# Antibody Fv mutants against an NfeD-like C-terminal domain-containing protein

The target was an NfeD-like C-terminal domain-containing protein from Actinomycetes.

Target sequence: MARDASAVGRVGELVHPTRGADGPGEVKVRIRGASEIYLAWSEEPLPAGTAVLVVESRGARTVDVVPWSSPLPD

Starting Fv, with the heavy (H:) and light (L:) chains each numbered sequentially: VH: QVQLVQSGAEVKKPGASVKVSCKASGYNFLYYFLHWVRQAPGQGLEWMGYILPLYDITKYNEKFKGKATMTSDTSASTAYMELSSLRSDDTAVYYCARVRPNGDLAMDYWGQGTTVTVSS VL: DIVMTQSPSTLSASVGDRVTITCKASQSIGLLVAWYQQKPGKAPKLLISDTTKLHSGVPSRFSGSGSGTEFTLTISSLQPDDFATYFCQQTLSRETTFGQGTKLEIK

Computed backbone of the complex, before any changes:
Amino acid sequence: MARDASAVGRVGELVHPTRGADGPGEVKVRIRGASEIYLAWSEEPLPAGTAVLVVESRGARTVDVVPWSSPLPD
Amino acid sequence: QVQLVQSGAEVKKPGASVKVSCKASGYNFLYYFLHWVRQAPGQGLEWMGYILPLYDITKYNEKFKGKATMTSDTSASTAYMELSSLRSDDTAVYYCARVRPNGDLAMDYWGQGTTVTVSS
Amino acid sequence: DIVMTQSPSTLSASVGDRVTITCKASQSIGLLVAWYQQKPGKAPKLLISDTTKLHSGVPSRFSGSGSGTEFTLTISSLQPDDFATYFCQQTLSRETTFGQGTKLEIK
């Protein structure tokens, strides 16, 4: 499996909920036309289906995410 | 329309600091990354880091940690980059540039650049 | 650290010519390449992202291709406004990097 792309700066969708400090969820991010799944930590619990932005990588396919509801691009 | 307007040229002596501003308009400042890129005279483009204003999140190119400090004032839709302990090899044009958080990560709009000259 | 290497460093061409500029990545980056045009004293302008996606307002004579480690920017019929320096950029990693540039000069 290619270990080839940073998820940072990309929008994804939670496929498993996060539990804030109590535990990670899972985020699906589309990179180079393929879906990649990462363990995802967030400050507050977020339900599955939430759109999130990846803001940092912890390594080992683990990322930090924030809720994301951006305006449409110009 | 999207615009990034940077502060004017600066001439500084070695050891001083400088703070460059980048005022954004025509889009929602909070939701886009703002990157800083430098270009030394006659040279290519070098990425310095970015800020995401919504969450006040910054990331720096390791080369510029301790040299550059990136901040924003969300009420003024303005990003700042401060360079400390200036040396002659910090002479360059410094650009701010916008990046959409949507997978292509290209710099779609650029400021006009701010020339910083460091000379004794 | 992903190194982007452009060739040629300087290209001389005439109005009406078809020109190509090549960018090689030190590792596979999929389709995650952008191209910029820069004129003296001006900021770069985005031409193309994701290898082939033309940025708004960019003339259709500009096109991009490639995948993996090798990418090209093509200008199908060179116009006077196209004499400039061109940069590629890998957008795969947070630590984004640019090629060293290709100066396109009038012959």

All structures and binding effects described here were predicted by computation rather than measured.

## 1. H:Y55R

H:Y55R ranked far worse than the starting design. In CDR-H2, H:Tyr55 had rested against target Val66 and hydrogen-bonded to the backbone of target Pro67. The mutant could not be placed reliably on the target, but a flexible, charged arginine was probably a poor substitute for a ring on this nonpolar surface.

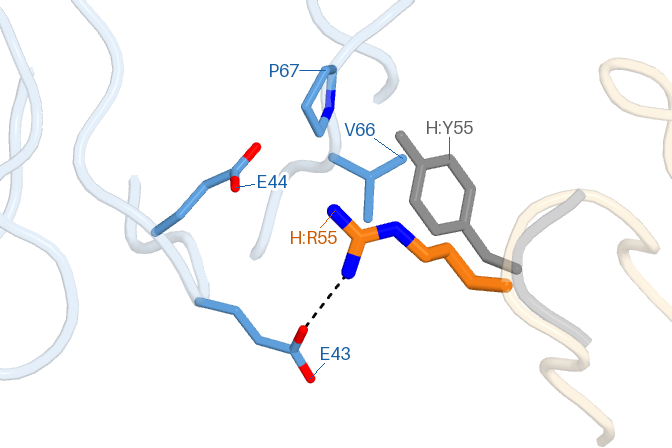
H:Y55R is shown with the old side chain in gray, the new one in orange, and target Glu43, Glu44, Val66 and Pro67 in blue. In every panel, a dashed line is a polar contact in that particular model; the description keeps to bonds found in a majority of the models.

## 2. L:L92N

The CDR-L3 mutation L:L92N was predicted to destabilize the complex. L:Leu92 had only grazed Ala5 and Ser6 in a target helix, and the mutant's binding geometry was uncertain. Even this marginal position may have suited a hydrophobic side chain better than a polar amide.

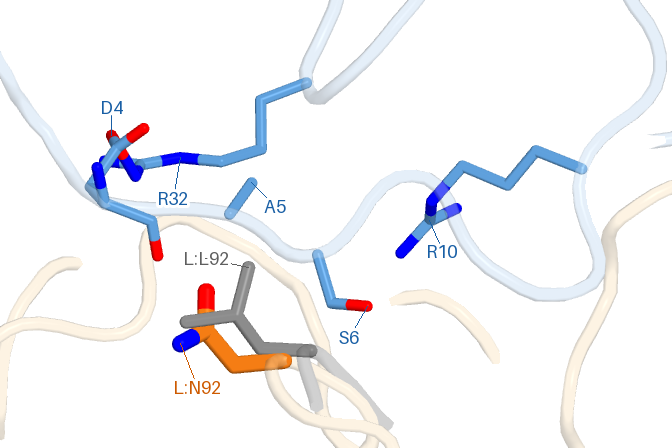
L:L92N is overlaid on the earlier design's pose, with target Asp4, Ala5, Ser6, Arg10 and Arg32.

## 3. H:R100T

With H:R100T, the design ranked worse. H:Arg100 in CDR-H3 had made no persistent contact with the target, and no dependable pose emerged for the mutant, so the contacts did not explain the loss.

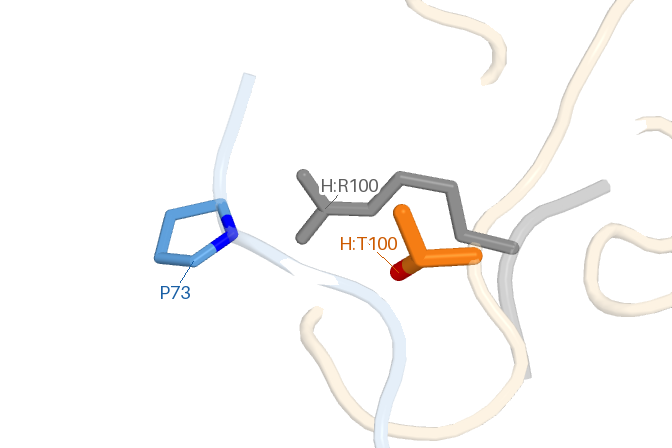
H:R100T is shown with target Pro73.

## 4. H:R100K

H:R100K, which preserved the positive charge, also ranked worse than the starting design. Its placement was again uncertain. Since neither threonine nor lysine could stand in for it, arginine may have supported the loop's shape through its guanidinium group.

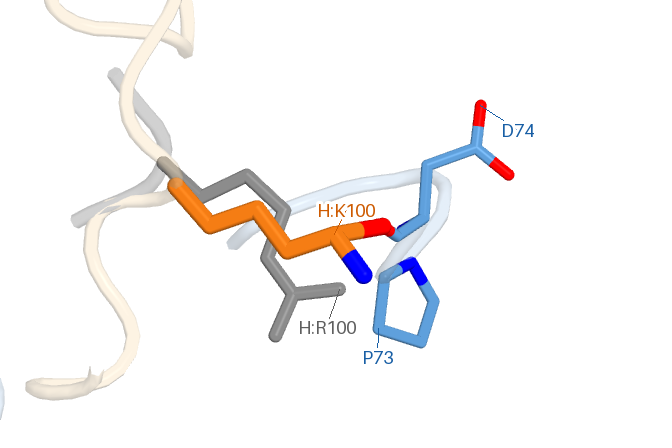
H:R100K is shown with target Pro73 and Asp74.

## 5. H:L52Y + L:L32D

Together, H:L52Y + L:L32D were predicted to destabilize the complex severely. H:Leu52 in CDR-H2 had lain against target Trp68, and L:Leu32 in CDR-L1 against target Arg32. The mutant had no well-defined binding mode. Tyrosine may have crowded the tryptophan, or aspartate may have cost nonpolar contact despite complementing the arginine's charge, but neither mutation was tested alone.

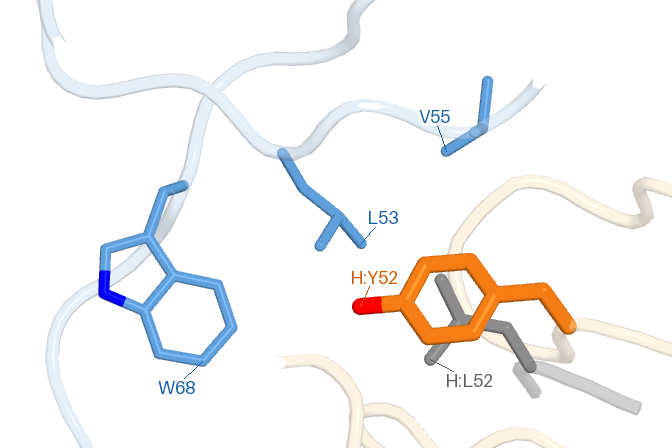
H:L52Y is shown with target Leu53, Val55 and Trp68.

## 6. H:K59H

The H:K59H mutant ranked worse. H:Lys59 in CDR-H2 had lain alongside target Glu56 and formed a salt bridge with it. Histidine is shorter and mostly uncharged, so it probably could not maintain that pairing, although the mutant's structure was too uncertain to confirm this.

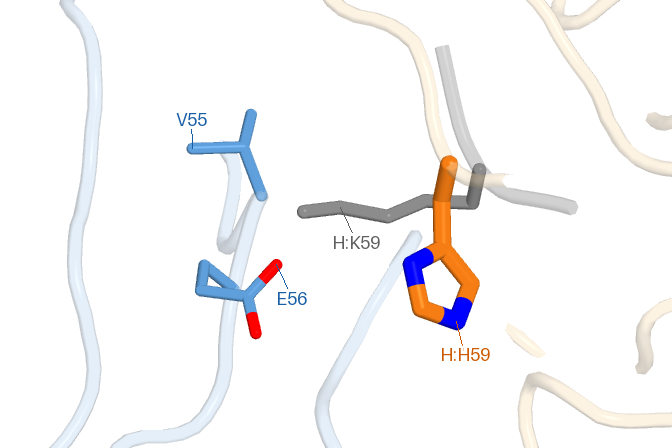
H:K59H is shown with target Val55 and Glu56.

## 7. L:S93Y

L:S93Y ranked worse, leaving the starting design as the running best. L:Ser93 in CDR-L3 had no consistent target contact to lose, and the mutant could not be positioned with confidence. A bulky ring may have been hard to accommodate here.

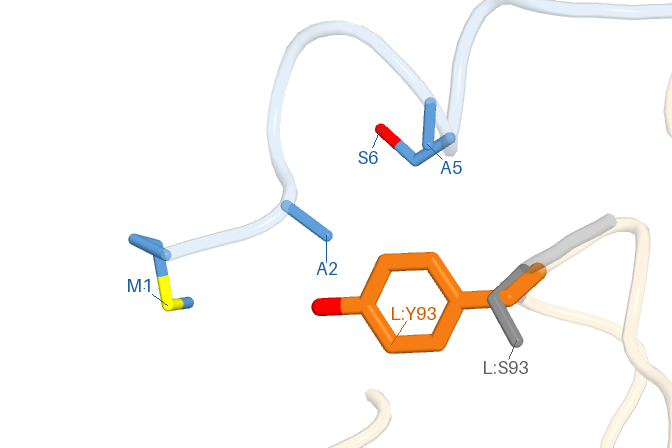
L:S93Y is shown with target Met1, Ala2, Ala5 and Ser6.

## 8. H:G103Q

H:G103Q was predicted to stabilize the complex and became the running best. This CDR-H3 position hydrogen-bonded through its backbone to target Arg10 both before and after the mutation, so no new contact accounted for the gain. Replacing flexible glycine may have steadied the loop in its bound shape.

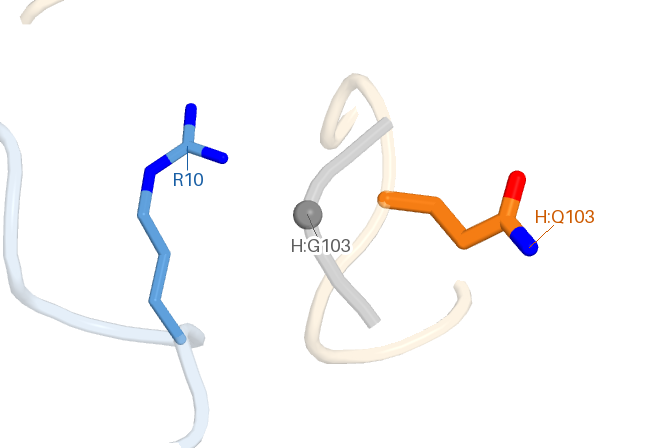
H:G103Q is shown with target Arg10.

## 9. L:S93Q

Added to H:G103Q, L:S93Q ranked better and was carried forward. In the running best, L:Ser93 had just brushed target Ala5, whereas glutamine made light contact with target Ala5, Ser6 and Arg10. Its neutral, flexible side chain plausibly offered extra reach without the bulk of tyrosine.

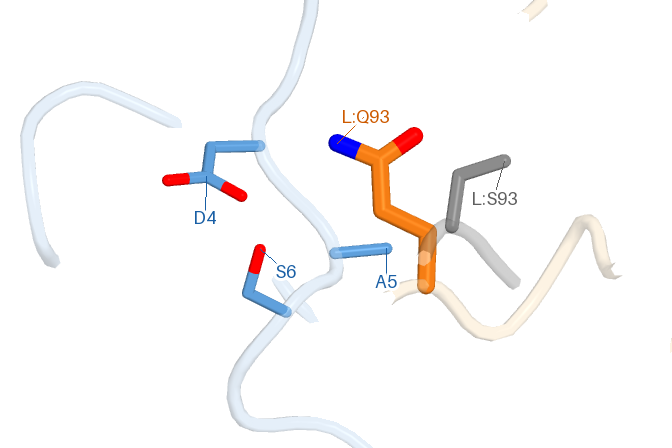
L:S93Q is shown with target Asp4, Ala5 and Ser6.

## 10. H:F33Y + H:Y55I

The double mutant H:F33Y + H:Y55I ranked far worse than the running best. H:Phe33 in CDR-H1 had covered target Gly9, while H:Tyr55 had contacted target Val66 and Trp68 and bonded to the Pro67 backbone. No reliable pose was obtained. Isoleucine's side chain could not supply that hydrogen bond, but the added hydroxyl at H:33 may also have contributed to the loss.

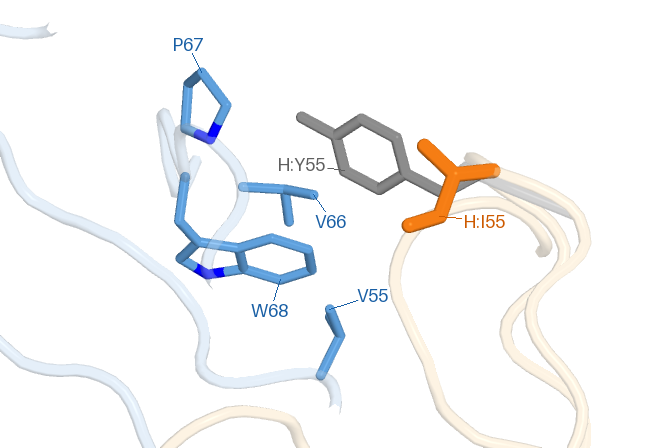
H:Y55I is overlaid on the earlier design's pose, with target Val55, Val66, Pro67 and Trp68.

## 11. H:Y31K + L:L31S

H:Y31K + L:L31S was predicted to stabilize the complex, and both mutations joined the running best. In CDR-H1, H:Tyr31 had leaned on Trp68 and Pro71 in a target loop. Lysine gave up the proline contact, kept the tryptophan, and added hydrogen bonds to the backbone and side chain of target Ser69. Its hydrocarbon stem and amino tip appeared well matched to these neighboring aromatic and polar residues.

Elsewhere, H:Asn102 in CDR-H3 gained contact with target Val11 and a hydrogen bond to its backbone. Neither leucine nor serine at L:31, in CDR-L1, engaged the target consistently. The benefit could not be assigned to either mutation alone.

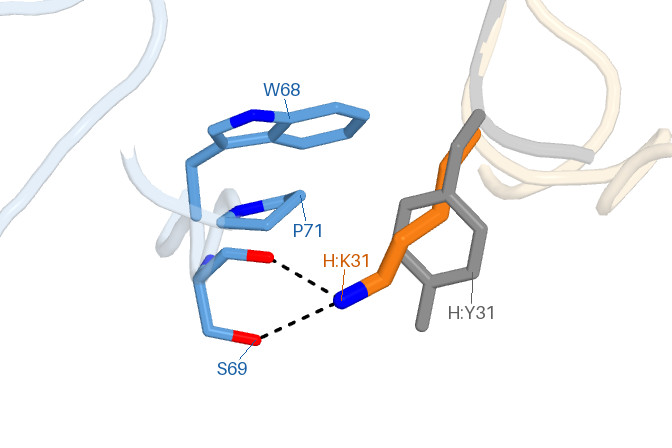
H:Y31K is shown with target Trp68, Ser69 and Pro71.

## 12. H:Y55V

A large destabilization was predicted for H:Y55V. It removed the ring that had met target Val66 and Trp68, along with the hydroxyl suited to bonding with the Pro67 backbone, and left the pose unresolved. Taken with the arginine and isoleucine mutants, this suggested that neither length nor hydrophobicity alone could replace tyrosine.

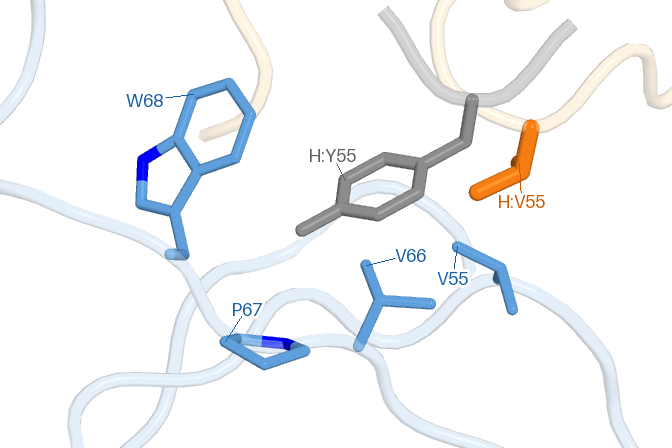
H:Y55V is shown with target Val55, Val66, Pro67 and Trp68.

## 13. H:F33S

H:F33S ranked far worse. Phenylalanine had sat over target Gly9, where the absence of a side chain lets a ring approach the strand closely, but serine made no lasting contact. Hydrogen bonds also disappeared from H:Lys31 to the target Ser69 backbone and from H:Asn102 to the target Gly9 and Val11 backbones. New contacts of H:Leu52 with target Leu53 and L:Leu32 with target Arg32 did not compensate. The ring therefore seemed to help seat the surrounding loops.

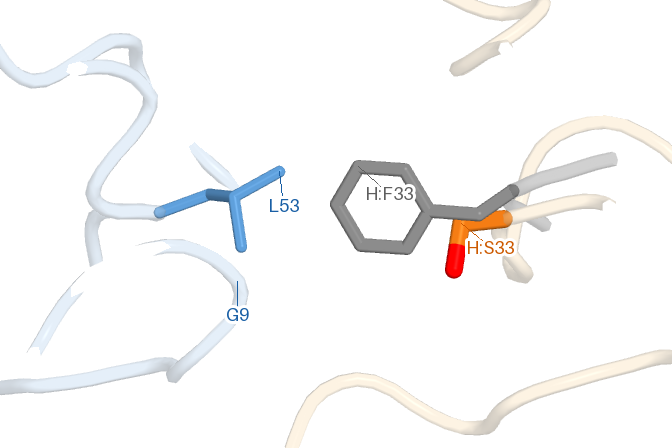
H:F33S is shown with target Gly9 and Leu53.

## 14. L:Q93E

Introducing L:Q93E gave a design that ranked worse. Glutamate exchanged the contact that L:Gln93 made with target Ser6 for a salt bridge to target Arg3, and L:Leu32 gained contact with target Arg32. However, H:Asn102 lost its hydrogen bonds to the target Gly9 and Val11 backbones. The new charge pair was apparently worth less than the interactions given up.

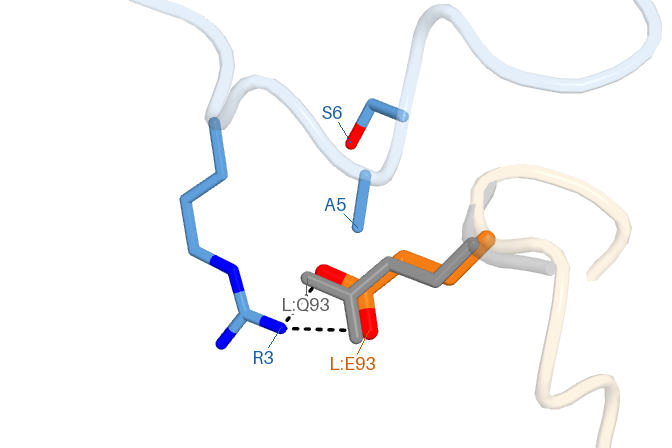
L:Q93E is shown with target Arg3, Ala5 and Ser6.

## 15. L:L32Y + L:T52S

L:L32Y + L:T52S was predicted to destabilize the complex and was not kept. L:Leu32 had only skimmed target Arg10 and Arg32, whereas tyrosine pressed against both and hydrogen-bonded to the Arg32 backbone. Position L:52 in CDR-L2 had no stable target contact with either side chain. Meanwhile, H:Leu105 lost contact with target Gly9, which may have outweighed the local gains, although the effects of the two mutations were not separated.

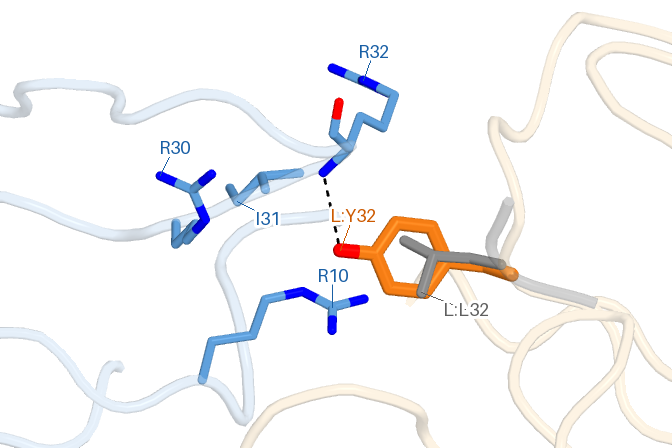
L:L32Y is shown with target Arg10, Arg30, Ile31 and Arg32.

## Final design and target preferences

The best design overall was mutant 11, carrying H:Y31K + H:G103Q + L:L31S + L:S93Q. It ranked far better than the starting design, and its interface was predicted with confidence.

Final Fv: VH: QVQLVQSGAEVKKPGASVKVSCKASGYNFLKYFLHWVRQAPGQGLEWMGYILPLYDITKYNEKFKGKATMTSDTSASTAYMELSSLRSDDTAVYYCARVRPNQDLAMDYWGQGTTVTVSS VL: DIVMTQSPSTLSASVGDRVTITCKASQSIGSLVAWYQQKPGKAPKLLISDTTKLHSGVPSRFSGSGSGTEFTLTISSLQPDDFATYFCQQTLQRETTFGQGTKLEIK

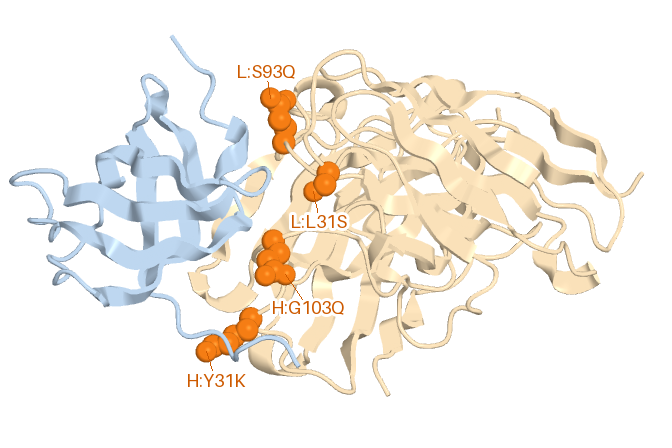
The final complex is shown with the target in pale blue, the binder in pale orange, and the side chains that differ from the start as orange spheres.

Around target Val66 to Ser69, the predictions favored nonpolar contact combined with hydrogen bonding. Tyrosine at H:55 provided both, as did lysine at H:31, which was tested only alongside L:Ser31. H:Leu52 and H:Pro101 also met target Trp68, and H:Ile57 covered target Val55.

Along the target strand from Gly9 to Val11, the favored arrangement placed H:Phe33 and H:Leu105 against Gly9, with H:Asn102 bonding to the strand's backbone. Target Arg10 was held by the backbones of H:Gln103, L:Thr91 and L:Leu92. Glutamine was preferred to glycine at H:103, while leucine at L:92 and neutral glutamine at L:93 suited target Ser6. Target Glu56 was paired with the positive side chains of H:Lys59 and L:Arg94.

The predictions argued against replacing H:Tyr55 or H:Arg100, shrinking H:Phe33, weakening the charge at H:59, and placing asparagine at L:92 or tyrosine or glutamate at L:93. They also disfavored mutants that gained contacts elsewhere while loosening the hold of CDR-H3 on the target strand.